# Mutating a minibinder against a Vibrio recombinase family protein

The binder covers a mostly helical surface of a recombinase family protein from Vibrio. Nonpolar side chains line the target's last helix, while charged and polar residues lie in nearby loops and at the chain's end.

Target sequence: MKYGFAVRDNDYDMQIKAIKEYQCDQIEETGSLIQLSGQLQPGDVVVCWRVDKLANTVAEMQGVLDAIHQAGAAVILLQEKLNSATDSQQLLDQVVAMTAKIECR

Starting binder, 82 residues in three helices: QLRRLIRRALRLFRRAKRAYRRARRALFGEEEEEEEEEEEEDEEFAEEAEHLDERTLEFLIIVIRYLYERYMRRYRAALAAQ

Predicted starting complex, target first:
Amino acid sequence: MKYGFAVRDNDYDMQIKAIKEYQCDQIEETGSLIQLSGQLQPGDVVVCWRVDKLANTVAEMQGVLDAIHQAGAAVILLQEKLNSATDSQQLLDQVVAMTAKIECR
Amino acid sequence: QLRRLIRRALRLFRRAKRAYRRARRALFGEEEEEEEEEEEEDEEFAEEAEHLDERTLEFLIIVIRYLYERYMRRYRAALAAQ
């Protein structure tokens, strides 16, 4: 199942447009990706317009990605053109880990 | 080269973060900066980045720019509160 995840902010229209063009099965606008991860199954995909919409901090983003991948699901970032199922999951994890180190200081 | 872009992006991020910290210090009287540790951390970051492929470096730059933009937003908010 393809879950489009959007947040209600100034970029809402762009997020919804992109998610619909990708033909997601559902659009999740309420709650968090941590909450959504609890219902993900292997082979599911979380589709997000831009990486900064995944979380408010890189440290939180790390936790979100861990939860999604632990469920056997993948993340697609439309603006970044990144798919964690086809691109190395390690690429995403490495960037998030490196940026988290400099974020908190 | 992408490595030069990484160093530039990191420098911009650190300037934004320091600007925010200074503005916040003026509001709350918080403690001293850790600029020397940031320079060492930035050099270690750049060295780690030397081993990354082009795709990973491109994504890294994007995320650093989001950190920069977030601190600029915080900085502007702190100035408005003064």

All structures and outcomes here are computed, not measured, with each effect coming from a comparison of predicted interfaces. Each trial mutates the incumbent, meaning the best design so far, and is judged against it.

## Y66E+L67R+R70F

Q: What does Y66E+L67R+R70F do in the binder's third helix?

A: It is predicted to bind worse, so the start remains the incumbent. E66 gives up tyrosine's hydrogen bond to target R50 and puts a negative charge beside target D52. R67 takes over R70's bonds to target N56 and E103 but loses leucine's packing on I102, while F70 only grazes N56. Charge repulsion and lost packing may both contribute.

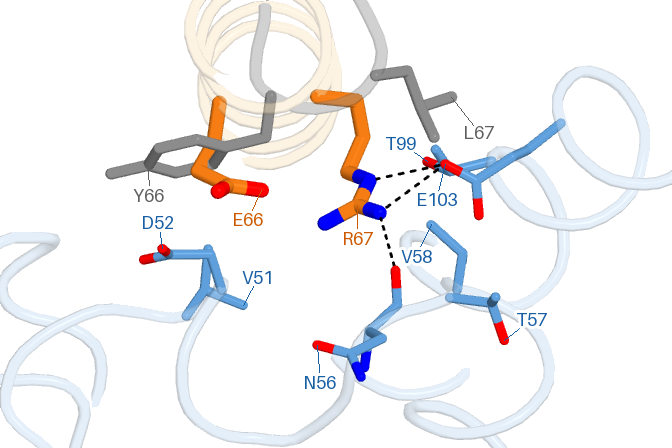
L67R and Y66E near target D52, N56 and E103, with old side chains gray, new ones orange and target residues blue. Here and below, any dashes link polar atoms that lie close in one sampled model; a bond that most other predictions lack is treated as absent in the text.

## F13V

Q: How does F13V, in the first helix, fare?

A: Predicted affinity decreases sharply. Binder F13 rests against target I102, whereas valine makes no lasting contact, probably because it is too short. Elsewhere, binder F59 loses part of its packing.

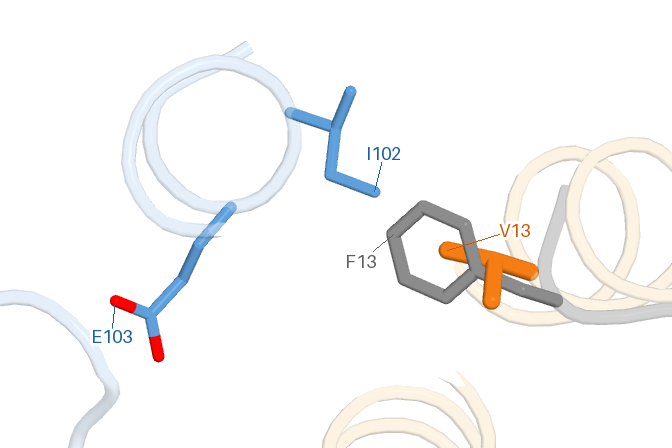
F13V with target I102 and E103.

## F13Y+R21F+E41Q

Q: What follows from F13Y+R21F+E41Q?

A: The set is predicted to be tolerated, without displacing the incumbent. Y13 keeps an aromatic ring on target I102 and hydrogen-bonds to its backbone, while binder K17 loses its own bond there. F21 gains packing on target R105, but Q41 gives up the salt bridge to it. These changes may cancel.

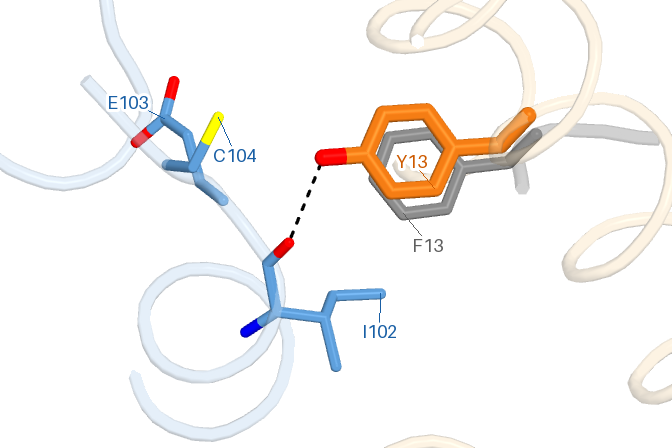
F13Y beside target I102, E103 and C104.

## E48K+I62V+R70L

Q: Where does E48K+I62V+R70L rank?

A: Far lower, with no reliable placement of the binder. In the incumbent, binder E48 pairs with target K101, I62 touches E80, and R70 bonds to N56 and E103. Reversing one charge and removing another could undo those polar links, but the mutations cannot be judged separately.

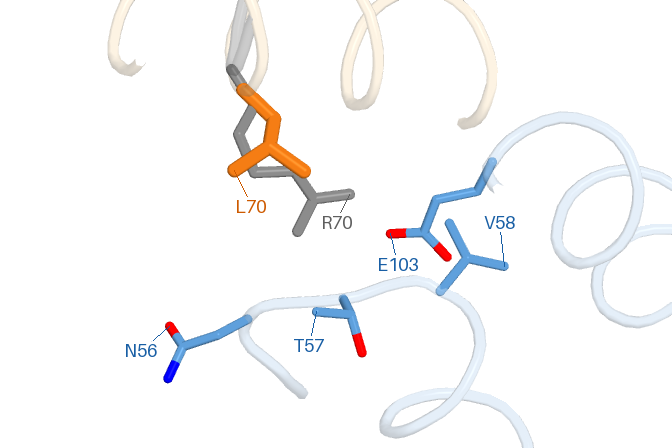
R70L with target N56, V58 and E103.

## L60I+Y66K

Q: What happens with L60I+Y66K?

A: The pair is predicted to be severely damaging, and the complex has no dependable structure. Binder L60 originally contacts target V95, and Y66 lies across R50, V51 and D52. Isoleucine branches closer to the backbone and lysine lacks a ring, so either could disturb the fit.

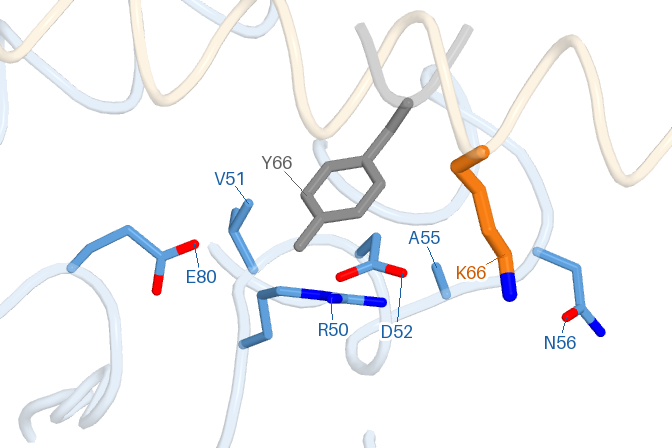
Y66K near target R50, V51 and D52.

## F13Y+E37A+Y66R

Q: How does F13Y+E37A+Y66R compare with the incumbent?

A: It ranks much lower. Y13 again packs on target I102 and bonds to its backbone. A37 loses the salt bridge to target R105. R66 gains one to target D52, but leaves V51 and sits near positively charged R50. Since F13Y has appeared in a tolerated set, the other mutations are likelier causes, though neither is isolated.

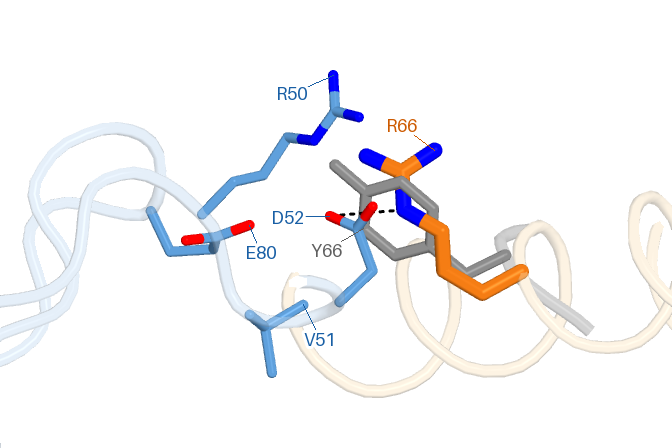
Y66R with target R50, V51, D52 and E80.

## K17W

Q: What is the effect of K17W?

A: Predicted affinity is essentially unchanged, and the incumbent stays. Like binder K17, tryptophan lies against target R105, but it drops the hydrogen bond to the I102 backbone. That bond appears dispensable, or the broad ring compensates for it.

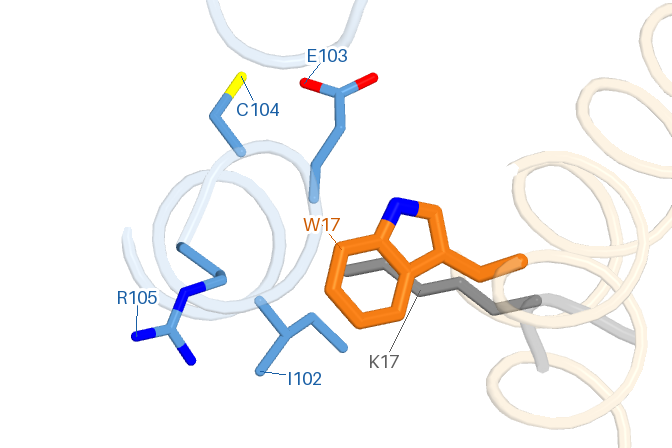
K17W beside target I102 and R105.

## F13R

Q: What does F13R do?

A: The design is predicted to bind much worse. R13 hydrogen-bonds to the backbone of target I102 but no longer packs against that residue, and binder K17 loses its bond there. Together with the valine result, this suggests that position 13 needs a broad nonpolar face, which length alone cannot supply.

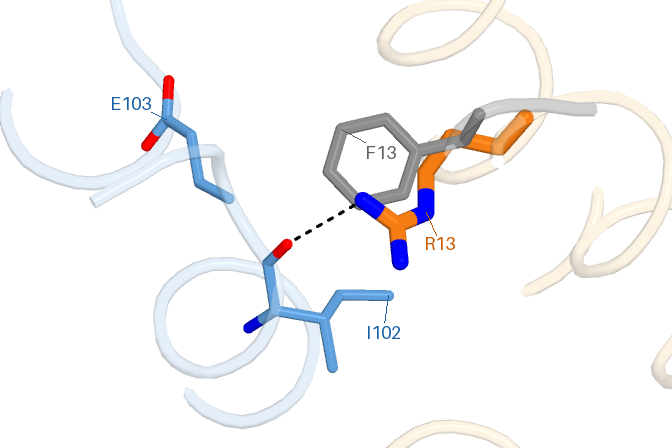
F13R with target I102 and E103.

## R14W+E41Y+V63Q

Q: How does R14W+E41Y+V63Q turn out?

A: It ranks about level and is not kept. W14 packs against target I102 and R105, where arginine only brushed I102. Y41 loses the R105 salt bridge, and Q63 retains valine's contacts with target V95 and T99 despite being polar. New packing may offset the lost charge pair.

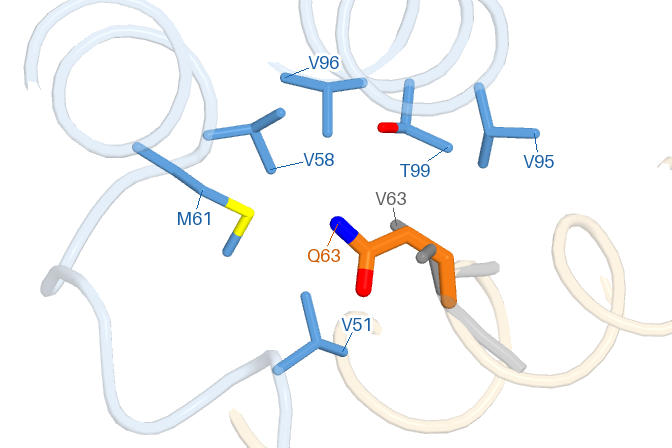
V63Q among target V51, V58, V95 and T99.

## E48L

Q: What comes of E48L, in the second helix?

A: Predicted affinity falls steeply, and the binder finds no reliable position. Binder E48 both rests on target M98 and forms a salt bridge with K101. Leucine could offer packing but no charge, so the acid probably matters, as the earlier set containing E48K also suggests.

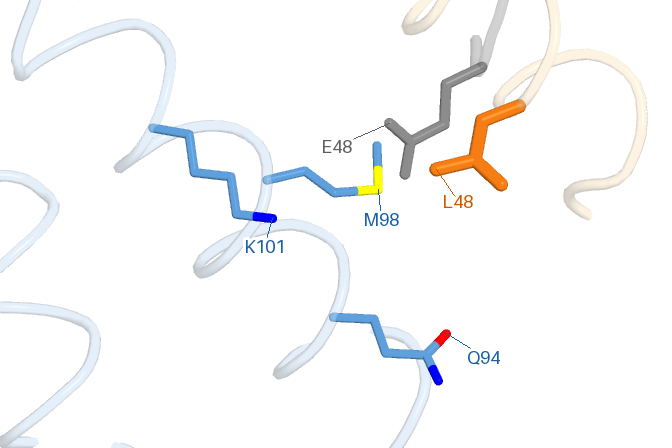
E48L with target Q94, M98 and K101.

## R14Y+K17Q+E34D

Q: Where does R14Y+K17Q+E34D land?

A: It ranks lower. Y14 gains packing on target I102, but Q17 only skims I102, E103 and C104, losing lysine's backbone bond and its contact with R105. Binder position 34 has no lasting target contact either way. Since K17W keeps the R105 contact and is tolerated, losing it is one possible explanation.

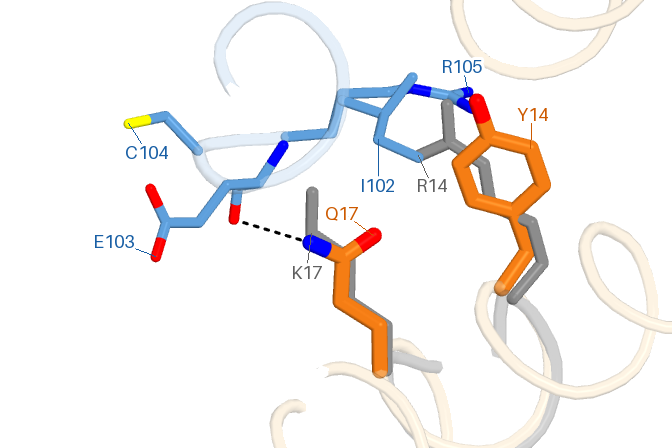
K17Q and R14Y near target I102 and R105.

## F13K+L52D+F59H

Q: What is the result of F13K+L52D+F59H?

A: The combination is predicted to be highly damaging and yields no trustworthy complex. In the incumbent, binder F13 covers target I102, L52 meets Q94 and M98, and F59 nestles among residues including L77, L82, L91, L92 and V95. Making all these side chains polar or charged probably strips away much of the hydrophobic interface.

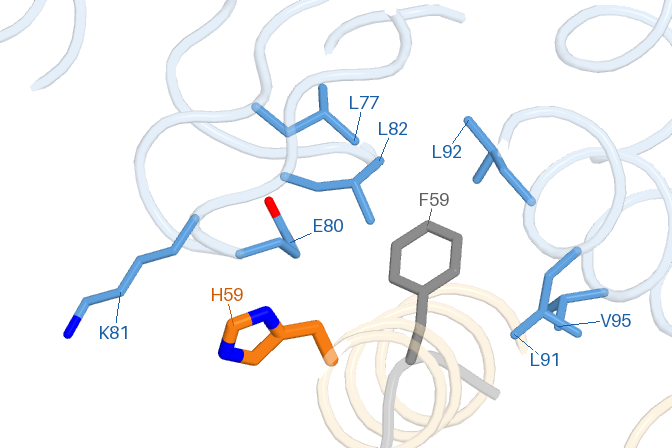
F59H among target L77, L82, L91, L92 and V95.

## F45Y

Q: How does F45Y fare?

A: It is predicted to bind far worse. Y45 keeps phenylalanine's packing on target M98 and I102, and its contact with T99 becomes a hydrogen bond. That apparent gain hardly explains the outcome. The hydroxyl may be costly to bury, or may nudge the helices, since binder K17 and F59 also lose contacts.

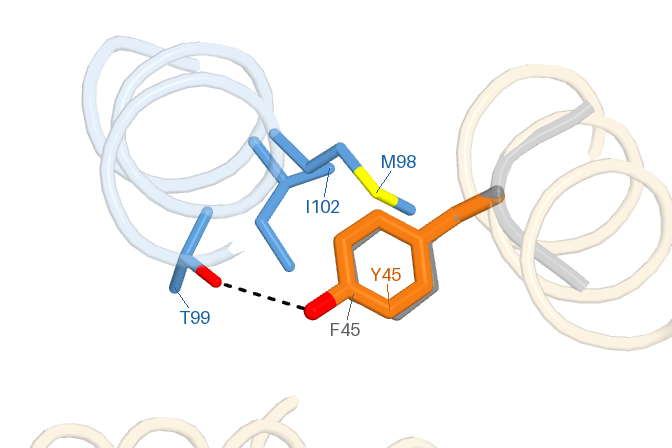
F45Y with target M98, T99 and I102.

## E41A

Q: What happens with E41A?

A: Predicted affinity increases, and this design becomes the incumbent. Binder position 41 exchanges its salt bridge with target R105 for simple packing. R105 now pairs with binder E44, and its backbone hydrogen-bonds to binder R14. The small alanine may let the target's end settle more comfortably, an opening that the larger glutamine and tyrosine perhaps do not offer.

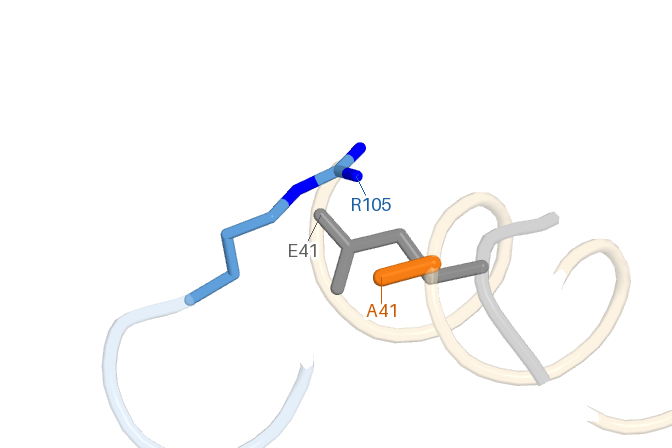
E41A beside target R105.

## L67F

Q: What does L67F do on top of E41A?

A: The ranking barely moves, so E41A alone remains the incumbent. Binder L67 touches target V58, T99, I102 and E103, whereas phenylalanine keeps V58 and turns toward T57 and M61. The binder's first helix gains packing on I102 but loses backbone hydrogen bonds, which looks like an even trade.

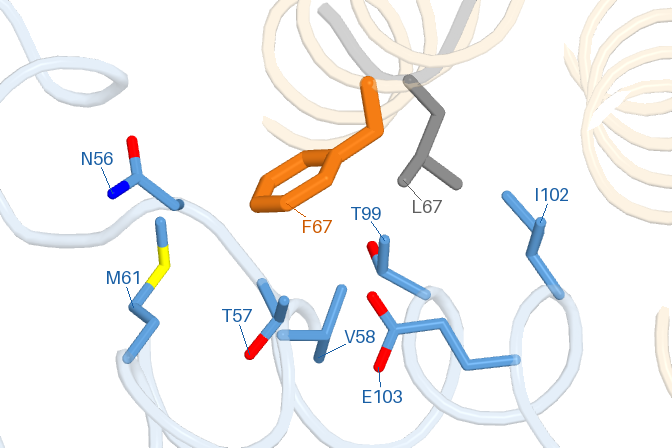
L67F with target T57, V58, M61 and I102.

## F45L

Q: How does F45L compare?

A: It ranks far lower. L45 still contacts target M98 and I102 and adds K101, but binder L52, T56 and L67 each lose packing. With tyrosine also scoring poorly, the site seems to favor phenylalanine's particular shape and wholly nonpolar ring.

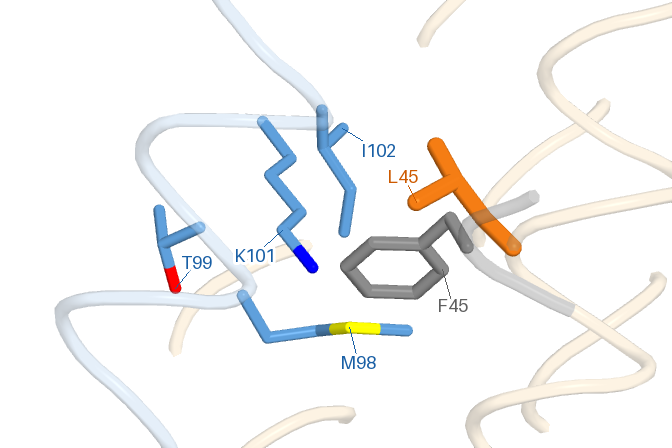
F45L with target M98, K101 and I102.

## A46L+R65S

Q: What follows from A46L+R65S?

A: The pair is predicted to be advantageous and joins E41A in the incumbent. Neither binder position makes lasting target contact before or after, and binder L67 loses its packing on target I102, so the contacts do not explain the gain. An effect on how the binder's own helices fit together is possible.

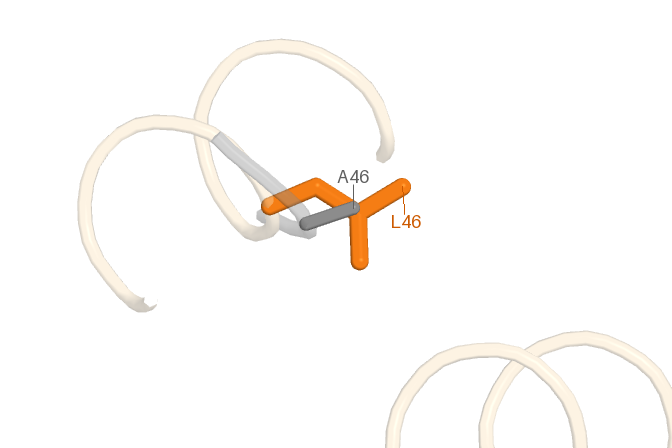
A46L, with no target residue near enough to draw.

## K17R+R55E+Y66R

Q: What is the effect of K17R+R55E+Y66R?

A: The design is predicted to bind better, and all three mutations are kept. R17 preserves the bonds that lysine makes in the incumbent to the backbone of target E103 and R105. E55 still packs on target L91 but loses arginine's links to D87 and S88.

R66 trades tyrosine's hydrogen bond to target R50 for salt bridges with D52 and E80. It still sits near R50, but that residue now pairs with binder E69, which may ease the repulsion. Y66R also belongs to an earlier set that ranks much lower, so its value may depend on context, and no single mutation can take the credit.

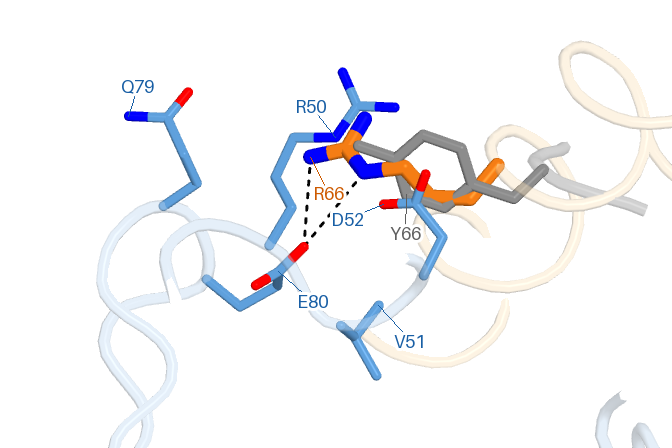
Y66R with target R50, D52 and E80.

## The resulting design

The overall best is K17R+E41A+A46L+R55E+R65S+Y66R. It ranks far higher than the start, and its interface is predicted with confidence.

Final sequence: QLRRLIRRALRLFRRARRAYRRARRALFGEEEEEEEEEEEADEEFLEEAEHLDEETLEFLIIVISRLYERYMRRYRAALAAQ

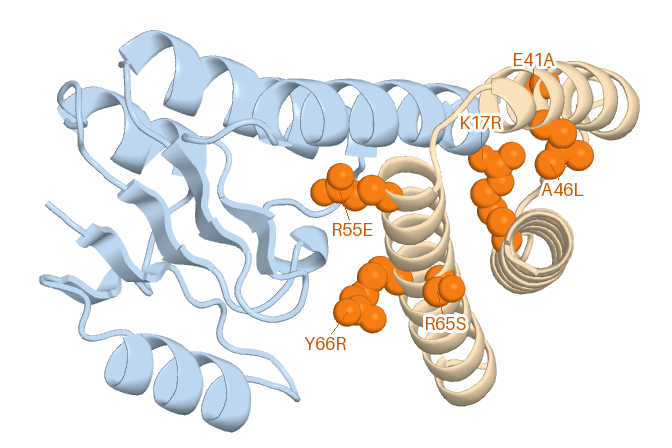
The whole final complex, with the target pale blue, the binder pale orange and side chains that differ from the start as orange spheres.

## What this target wants from a binder

The predictions favor nonpolar cover along the target's last helix. Binder position 13 needs an aromatic ring against target I102, and position 45 does best with phenylalanine against M98 and I102. Binder L52, F59 and L60 extend this cover toward target L82, L91, L92 and V95, although they are mutated only in combinations.

Around that core, the predictions favor an acid at binder position 48 and a small side chain at 41, with E44 pairing with target R105. Binder R66 and E69 complement target D52, E80 and R50 in the final design, while R70 bonds to the backbone around N56. Position 17 accepts tryptophan as well as lysine, and 67 accepts phenylalanine as well as leucine.

The changes to avoid, by these predictions, are a small or charged residue at 13, tyrosine or leucine at 45, and removing the acid at 48. An acid at 66, beside target D52, is also suspect. An added hydrogen bond does not ensure higher predicted affinity, especially when it costs nonpolar packing.